Shaping a minibinder against a MoaD/ThiS family protein

A tryptophan in a loop near the C-terminus is the landmark of this binding site on the MoaD/ThiS family protein of Syntrophotalea acetylenivorans. Beside it lie hydrophobic strand residues and a helix bearing polar side chains. A 73-residue minibinder meets this surface with two helices.

The target sequence is: MHNTPNTEVRMFGSLHTIRRKRGLDPRVEMYVLPEGISGYALAHELDLPADKIDRVFINNTACSLDELIRPGDKVAFLSPWRPI

The starting binder is: MAFSDDELEQVRDVFDNFGLTVISLSSSEVKAVGPSKSMTLTVYPSGRIEIEFFGMSKKEQRQIEDFLYTFFR

All structures here are computed, and each outcome is a model's rating of the interface rather than a measurement. Each design makes one substitution in the baseline, the best binder so far.

The first design changes phenylalanine 72 to histidine at the end of the binder's second helix, where the phenyl ring rests against target Trp81. The result is a poorer predicted binder. Histidine leaves the tryptophan and only grazes target Arg82 and Ile84, which suggests that a smaller, more polar ring is a less suitable partner for the indole.

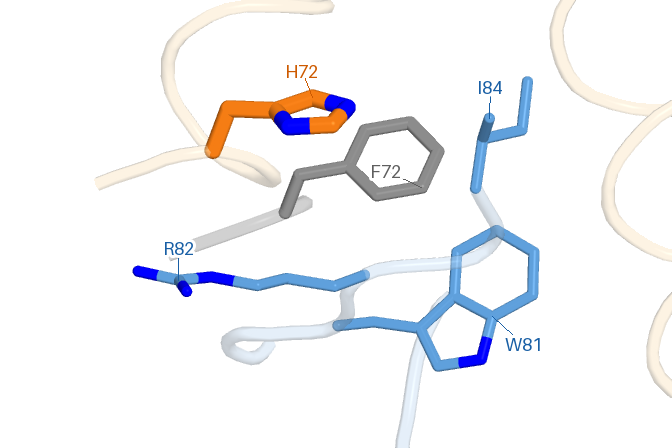
Phenylalanine 72 (gray) to histidine (orange) is shown with target Trp81, Arg82 and Ile84 (blue). Throughout, dashed lines are the polar contacts of just the one model drawn; the text follows the consensus of the predictions, so the two can differ.

Changing arginine 73 to tyrosine replaces the binder's terminal residue, which forms a salt bridge with target Asp54. By the model, this design is less likely to bind. Tyrosine finds no lasting partner, and the missing charge pair is the probable cause.

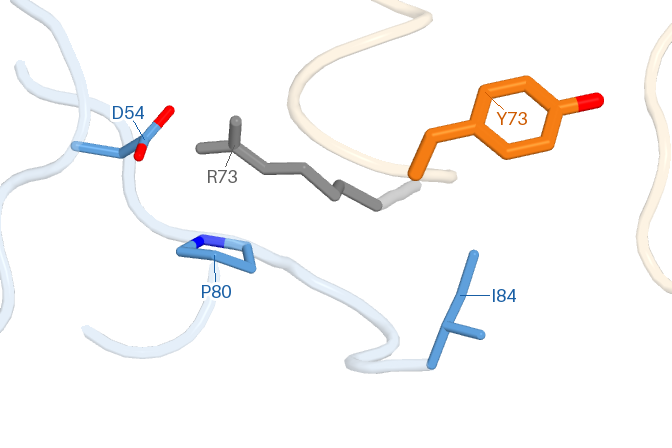
Arginine 73 to tyrosine is shown with target Asp54, Pro80 and Ile84.

The same salt bridge is at stake in the substitution of arginine 73 to lysine. The score is essentially unchanged, so arginine stays. Lysine still pairs with target Asp54 and also lies against Pro80, so either positive side chain seems to serve.

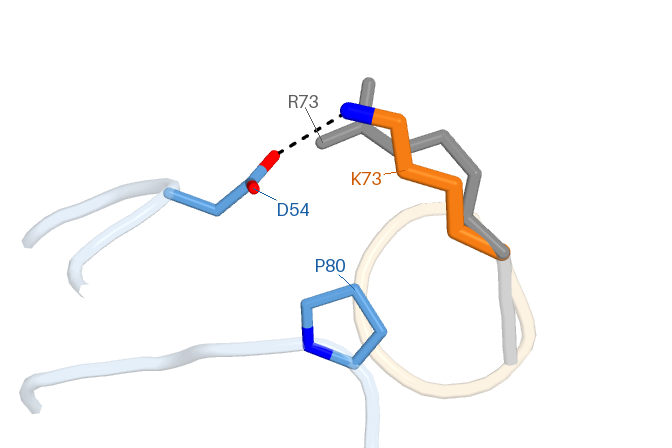
Arginine 73 to lysine appears beside target Asp54 and Pro80.

In the second helix, phenylalanine 71 to leucine alters a residue that touches target Phe12, Gly13, Leu78 and Trp81 and shares a backbone hydrogen bond with that tryptophan. This design is superior by the score and becomes the baseline. Leucine keeps all of these contacts except Gly13. Elsewhere, the backbone of binder Ala2 gains a hydrogen bond to target Arg82, and binder Gln10 trades one with target His16 for one with Trp81. A smaller hydrophobic side chain may let the binder settle differently against the tryptophan's loop.

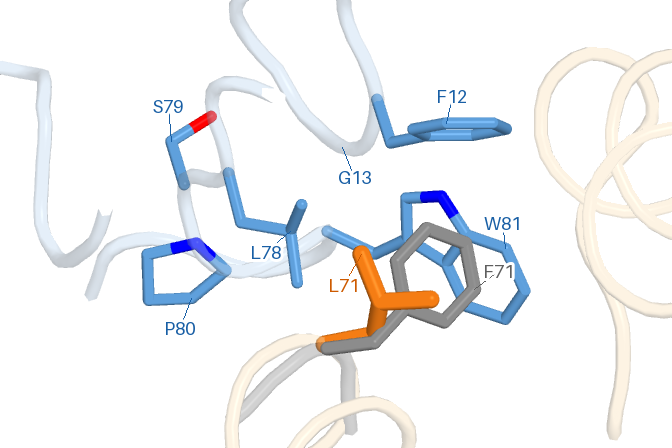
Phenylalanine 71 to leucine is shown among target Phe12, Gly13, Leu78 and Trp81.

In the first helix, glutamate 9 to alanine shortens a side chain that forms a salt bridge with target Arg20. Predicted binding holds level. Alanine makes no steady contact, so the bridge appears to contribute little, as is common for charge pairs exposed to water.

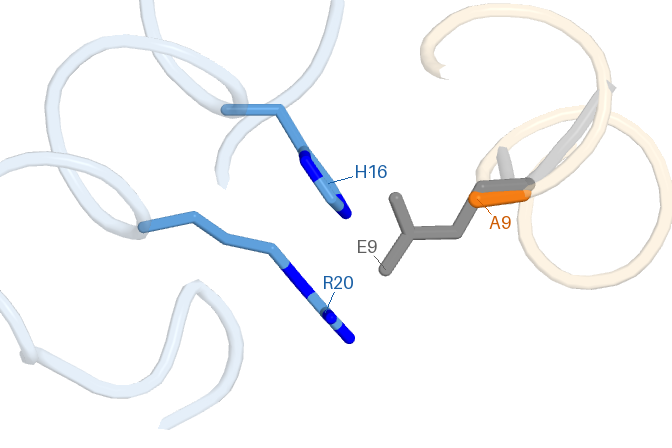
Glutamate 9 to alanine is drawn with target His16 and Arg20.

Alanine 2 to aspartate puts a charge in the binder's N-terminal loop, at the residue whose backbone bonds to target Arg82. The design is expected to be a weaker binder. Aspartate loses that hydrogen bond and forms no salt bridge in its place. The loop may shift, and an opposite charge nearby evidently does not guarantee a pairing.

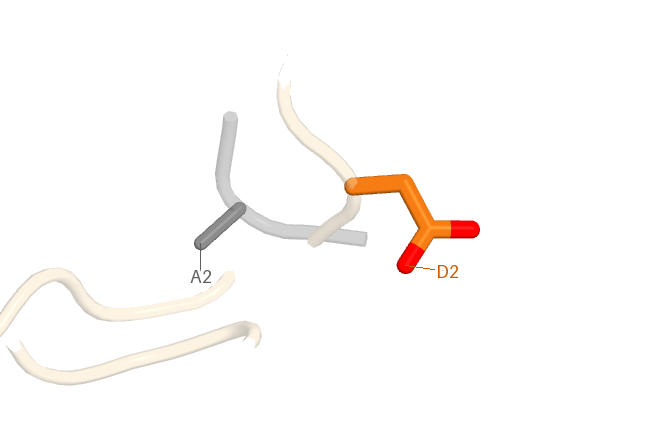
Alanine 2 to aspartate is shown with the old binder laid onto the new pose.

Glutamate 9 to glutamine gives the partner of target Arg20 a neutral side chain of similar size. The model rates it about equal to the baseline. Glutamine only brushes the arginine, again suggesting that this charge is dispensable.

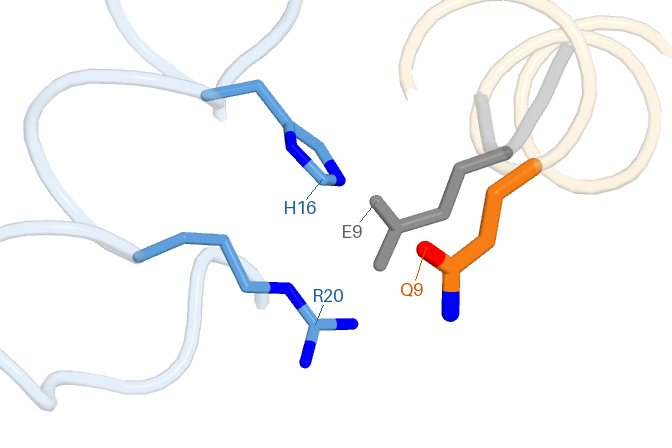
Glutamate 9 to glutamine appears with target His16 and Arg20.

Glutamate 7 to alanine trims a first-helix residue that, in the baseline, lies against target Trp81 and pairs with Arg82. The design is about as likely to bind, by the model. Alanine gives up the salt bridge but still touches the tryptophan, as binder Val11 now does too, so packing may offset the lost polar contacts.

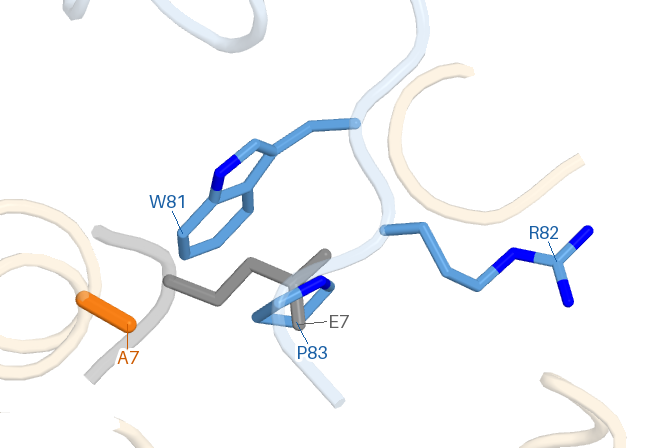
Glutamate 7 to alanine is shown with target Trp81, Arg82 and Pro83.

Glutamate 9 to phenylalanine replaces the acid facing target Arg20 with an aromatic ring. The score hardly moves. The ring lies against target His16 and Arg20, but with no net gain, so the position seems tolerant of both size and chemistry.

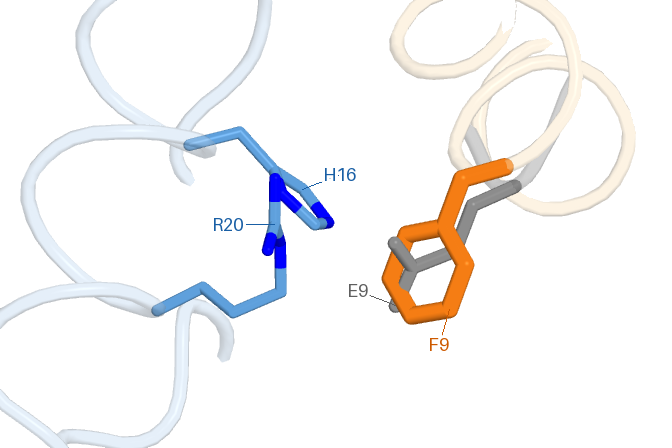
Glutamate 9 to phenylalanine is drawn beside target His16 and Arg20.

Phenylalanine 3 to tryptophan enlarges a binder loop residue that touches target Trp81. This is neither a better nor a poorer predicted binder. The new ring rests on target Pro83 and Ile84 instead, while binder Ala2 and Glu7 lose their bonds to target Arg82. The gains and losses plausibly cancel.

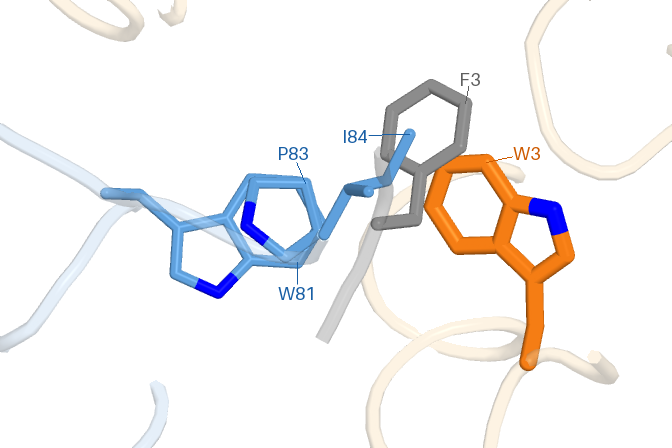
Phenylalanine 3 to tryptophan is shown with target Trp81, Pro83 and Ile84, the old binder overlaid on the new pose.

Glutamate 7 to arginine reverses the charge beside target Trp81 and Arg82. The design scores on a par with the baseline. Like alanine, arginine keeps the tryptophan contact without the salt bridge, implying that charge matters little here.

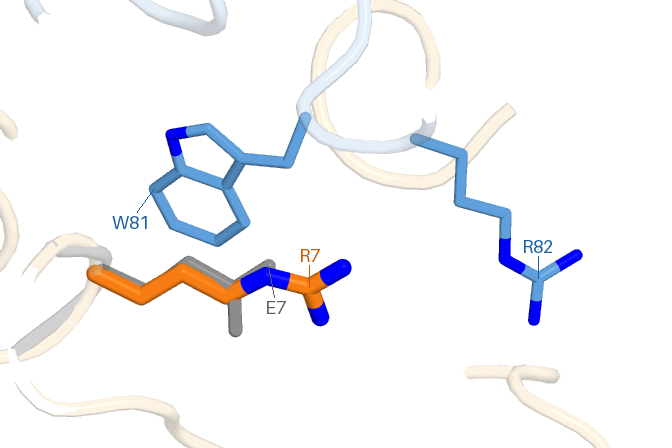
Glutamate 7 to arginine appears with target Trp81 and Arg82.

Arginine 73 to serine shortens the partner of target Asp54, which in this baseline also touches target Pro80 and sits near the like charge of Arg55. The design is inferior by the score. Serine retains only a faint contact with the proline. Together with the tyrosine and lysine results, this suggests that pairing with the aspartate outweighs any repulsion from the nearby arginine.

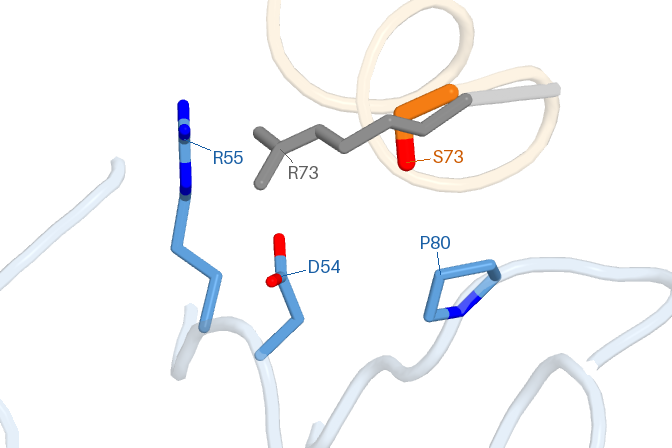
Arginine 73 to serine is shown with target Asp54, Arg55 and Pro80.

Leucine 71 to asparagine places an amide of similar size where the binder meets target Phe12, Leu78 and Trp81. The design is expected to be a much weaker binder. The backbone hydrogen bond to the tryptophan survives, but the side-chain packing disappears. A polar group probably pays to shed water on this nonpolar patch and receives little in return.

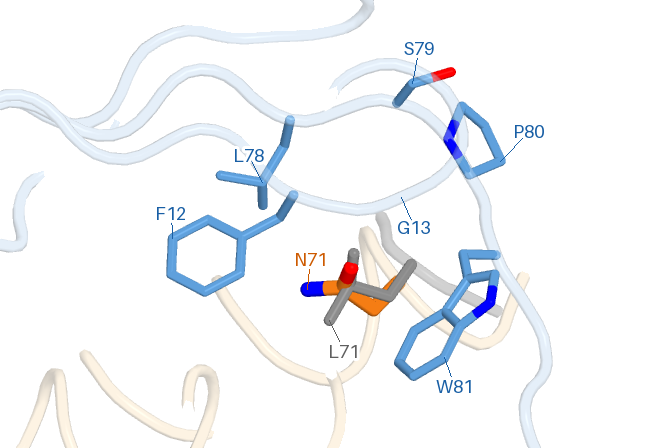
Leucine 71 to asparagine is drawn among target Phe12, Gly13, Leu78 and Trp81.

Leucine 71 to isoleucine presents the same patch with an isomer that branches closer to the backbone. The score is about the same, and leucine is retained. The binder shifts its pose, however, leaving isoleucine without a steady contact while binder Asp6 bonds to target His16 and binder Asp13 meets target Phe12. These contacts may compensate, so the tie does not show that the two isomers fit alike.

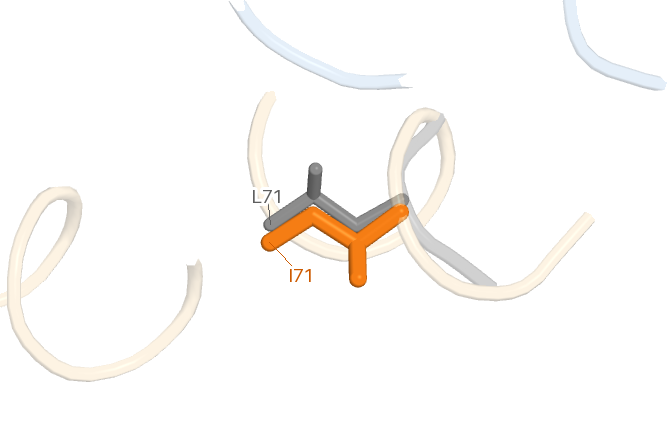
Leucine 71 to isoleucine is shown with the old binder superimposed on the new pose.

Aspartate 6 to glutamate adds one methylene to a first-helix residue that hydrogen bonds to target Thr17 in the baseline. The result is a better predicted binder and is carried forward as the baseline. Glutamate bonds to target His16 and to both the side chain and backbone of Thr17, while lying against these residues and Arg20. Binder Glu9 and Asp13 also gain contacts with the histidine. The extra reach probably lets the same charge engage the target helix more fully.

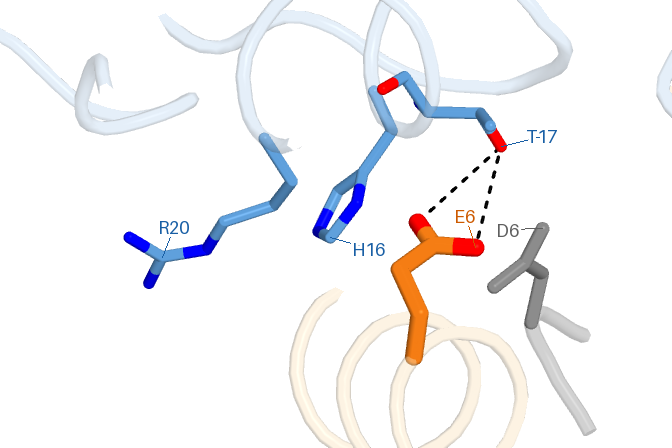
Aspartate 6 to glutamate appears with target His16, Thr17 and Arg20.

Glycine 34 to alanine adds a methyl group in the binder's second strand, at a position with no regular target contact. Predicted binding is unaffected. Alanine also stays clear of the target, which probably explains the result.

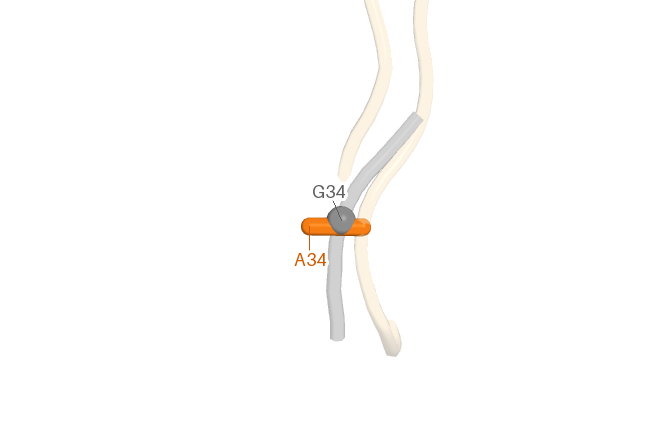
Glycine 34 to alanine is shown in close-up.

Glutamine 63 to tyrosine changes a second-helix residue that touches target Asn60 and hydrogen bonds to Thr61. By the model, the design is far less likely to bind. Tyrosine keeps the asparagine contact but loses the hydrogen bond, and binder Thr70 parts from target Arg55. The rigid ring may be unable to place its polar tip where the flexible amide sits.

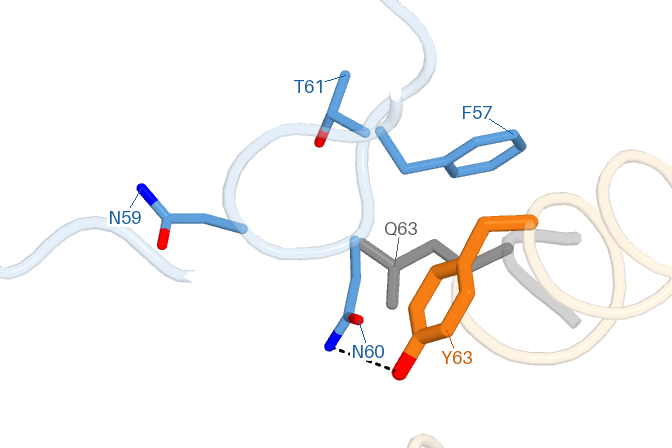
Glutamine 63 to tyrosine is drawn with target Phe57, Asn59, Asn60 and Thr61.

One helical turn along, aspartate 66 to serine alters a residue resting on target Phe57. The design is comparable by the score, and aspartate stays. Serine preserves that contact and adds a hydrogen bond to target Arg55, though the extra bond brings no evident benefit.

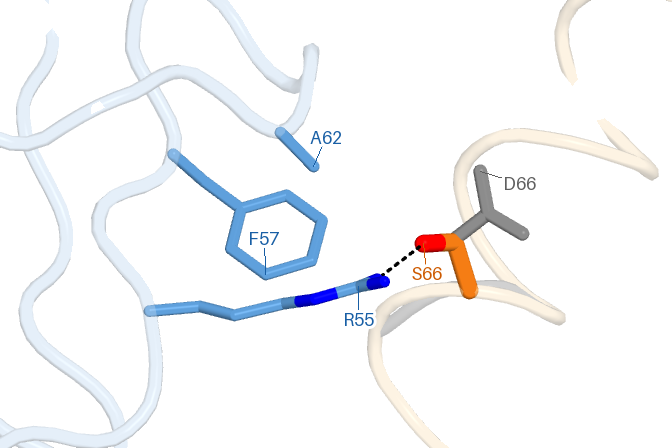
Aspartate 66 to serine appears with target Arg55, Phe57 and Ala62.

Valine 14 to glutamine introduces a longer, polar side chain where the first helix covers target Phe12. This is a much poorer predicted binder. Glutamine still touches the ring and even bonds to target Asn60, but binder Glu6 loses its hydrogen bonds to target His16 and the Thr17 backbone, along with its packing against Arg20. Accommodating the glutamine probably displaces the helix, spoiling contacts two turns away.

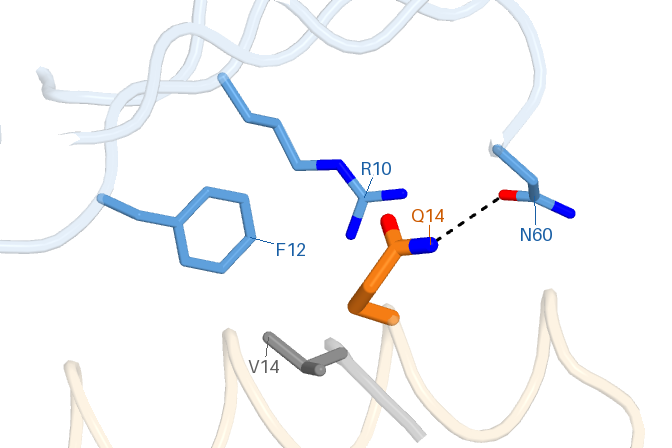
Valine 14 to glutamine is shown with target Arg10, Phe12 and Asn60, the old binder laid onto the new pose.

The best design overall carries two substitutions, phenylalanine 71 to leucine and aspartate 6 to glutamate. It is far superior to the starting binder by the score, and its interface is predicted with confidence.

Its sequence is: MAFSDEELEQVRDVFDNFGLTVISLSSSEVKAVGPSKSMTLTVYPSGRIEIEFFGMSKKEQRQIEDFLYTLFR

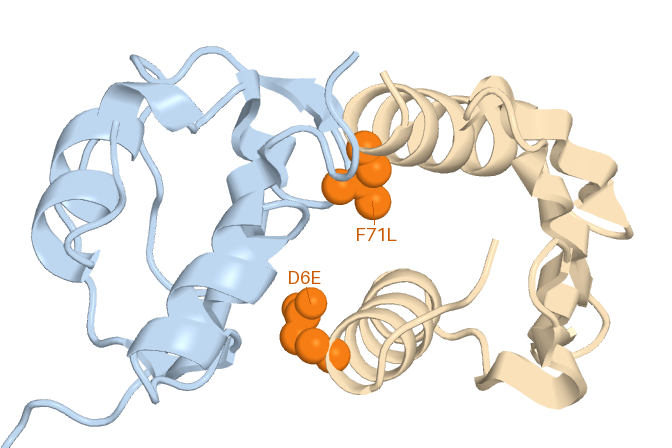
The final complex shows the target in pale blue and the binder in pale orange, with binder Glu6 and Leu71 as orange spheres.

The predictions favor a binder that covers target Phe12, Leu78 and Trp81 with nonpolar side chains: a compact valine at position 14, leucine at 71 and phenylalanine at 72. Binder Phe67 also lies in this hydrophobic center, although no substitution tests it. Around the center, they favor polar groups of suitable reach, namely glutamate at 6 for target His16 and Thr17, glutamine at 63 for target Thr61, and arginine or lysine at 73 for target Asp54.

Binder positions 7 and 9 accept varied side chains, and positions 3, 34 and 66 each tolerate the one alternative tried. The changes to avoid, by the model, are above all asparagine at 71, glutamine at 14 and tyrosine at 63, followed by histidine at 72, aspartate at 2 and loss of the positive side chain at 73.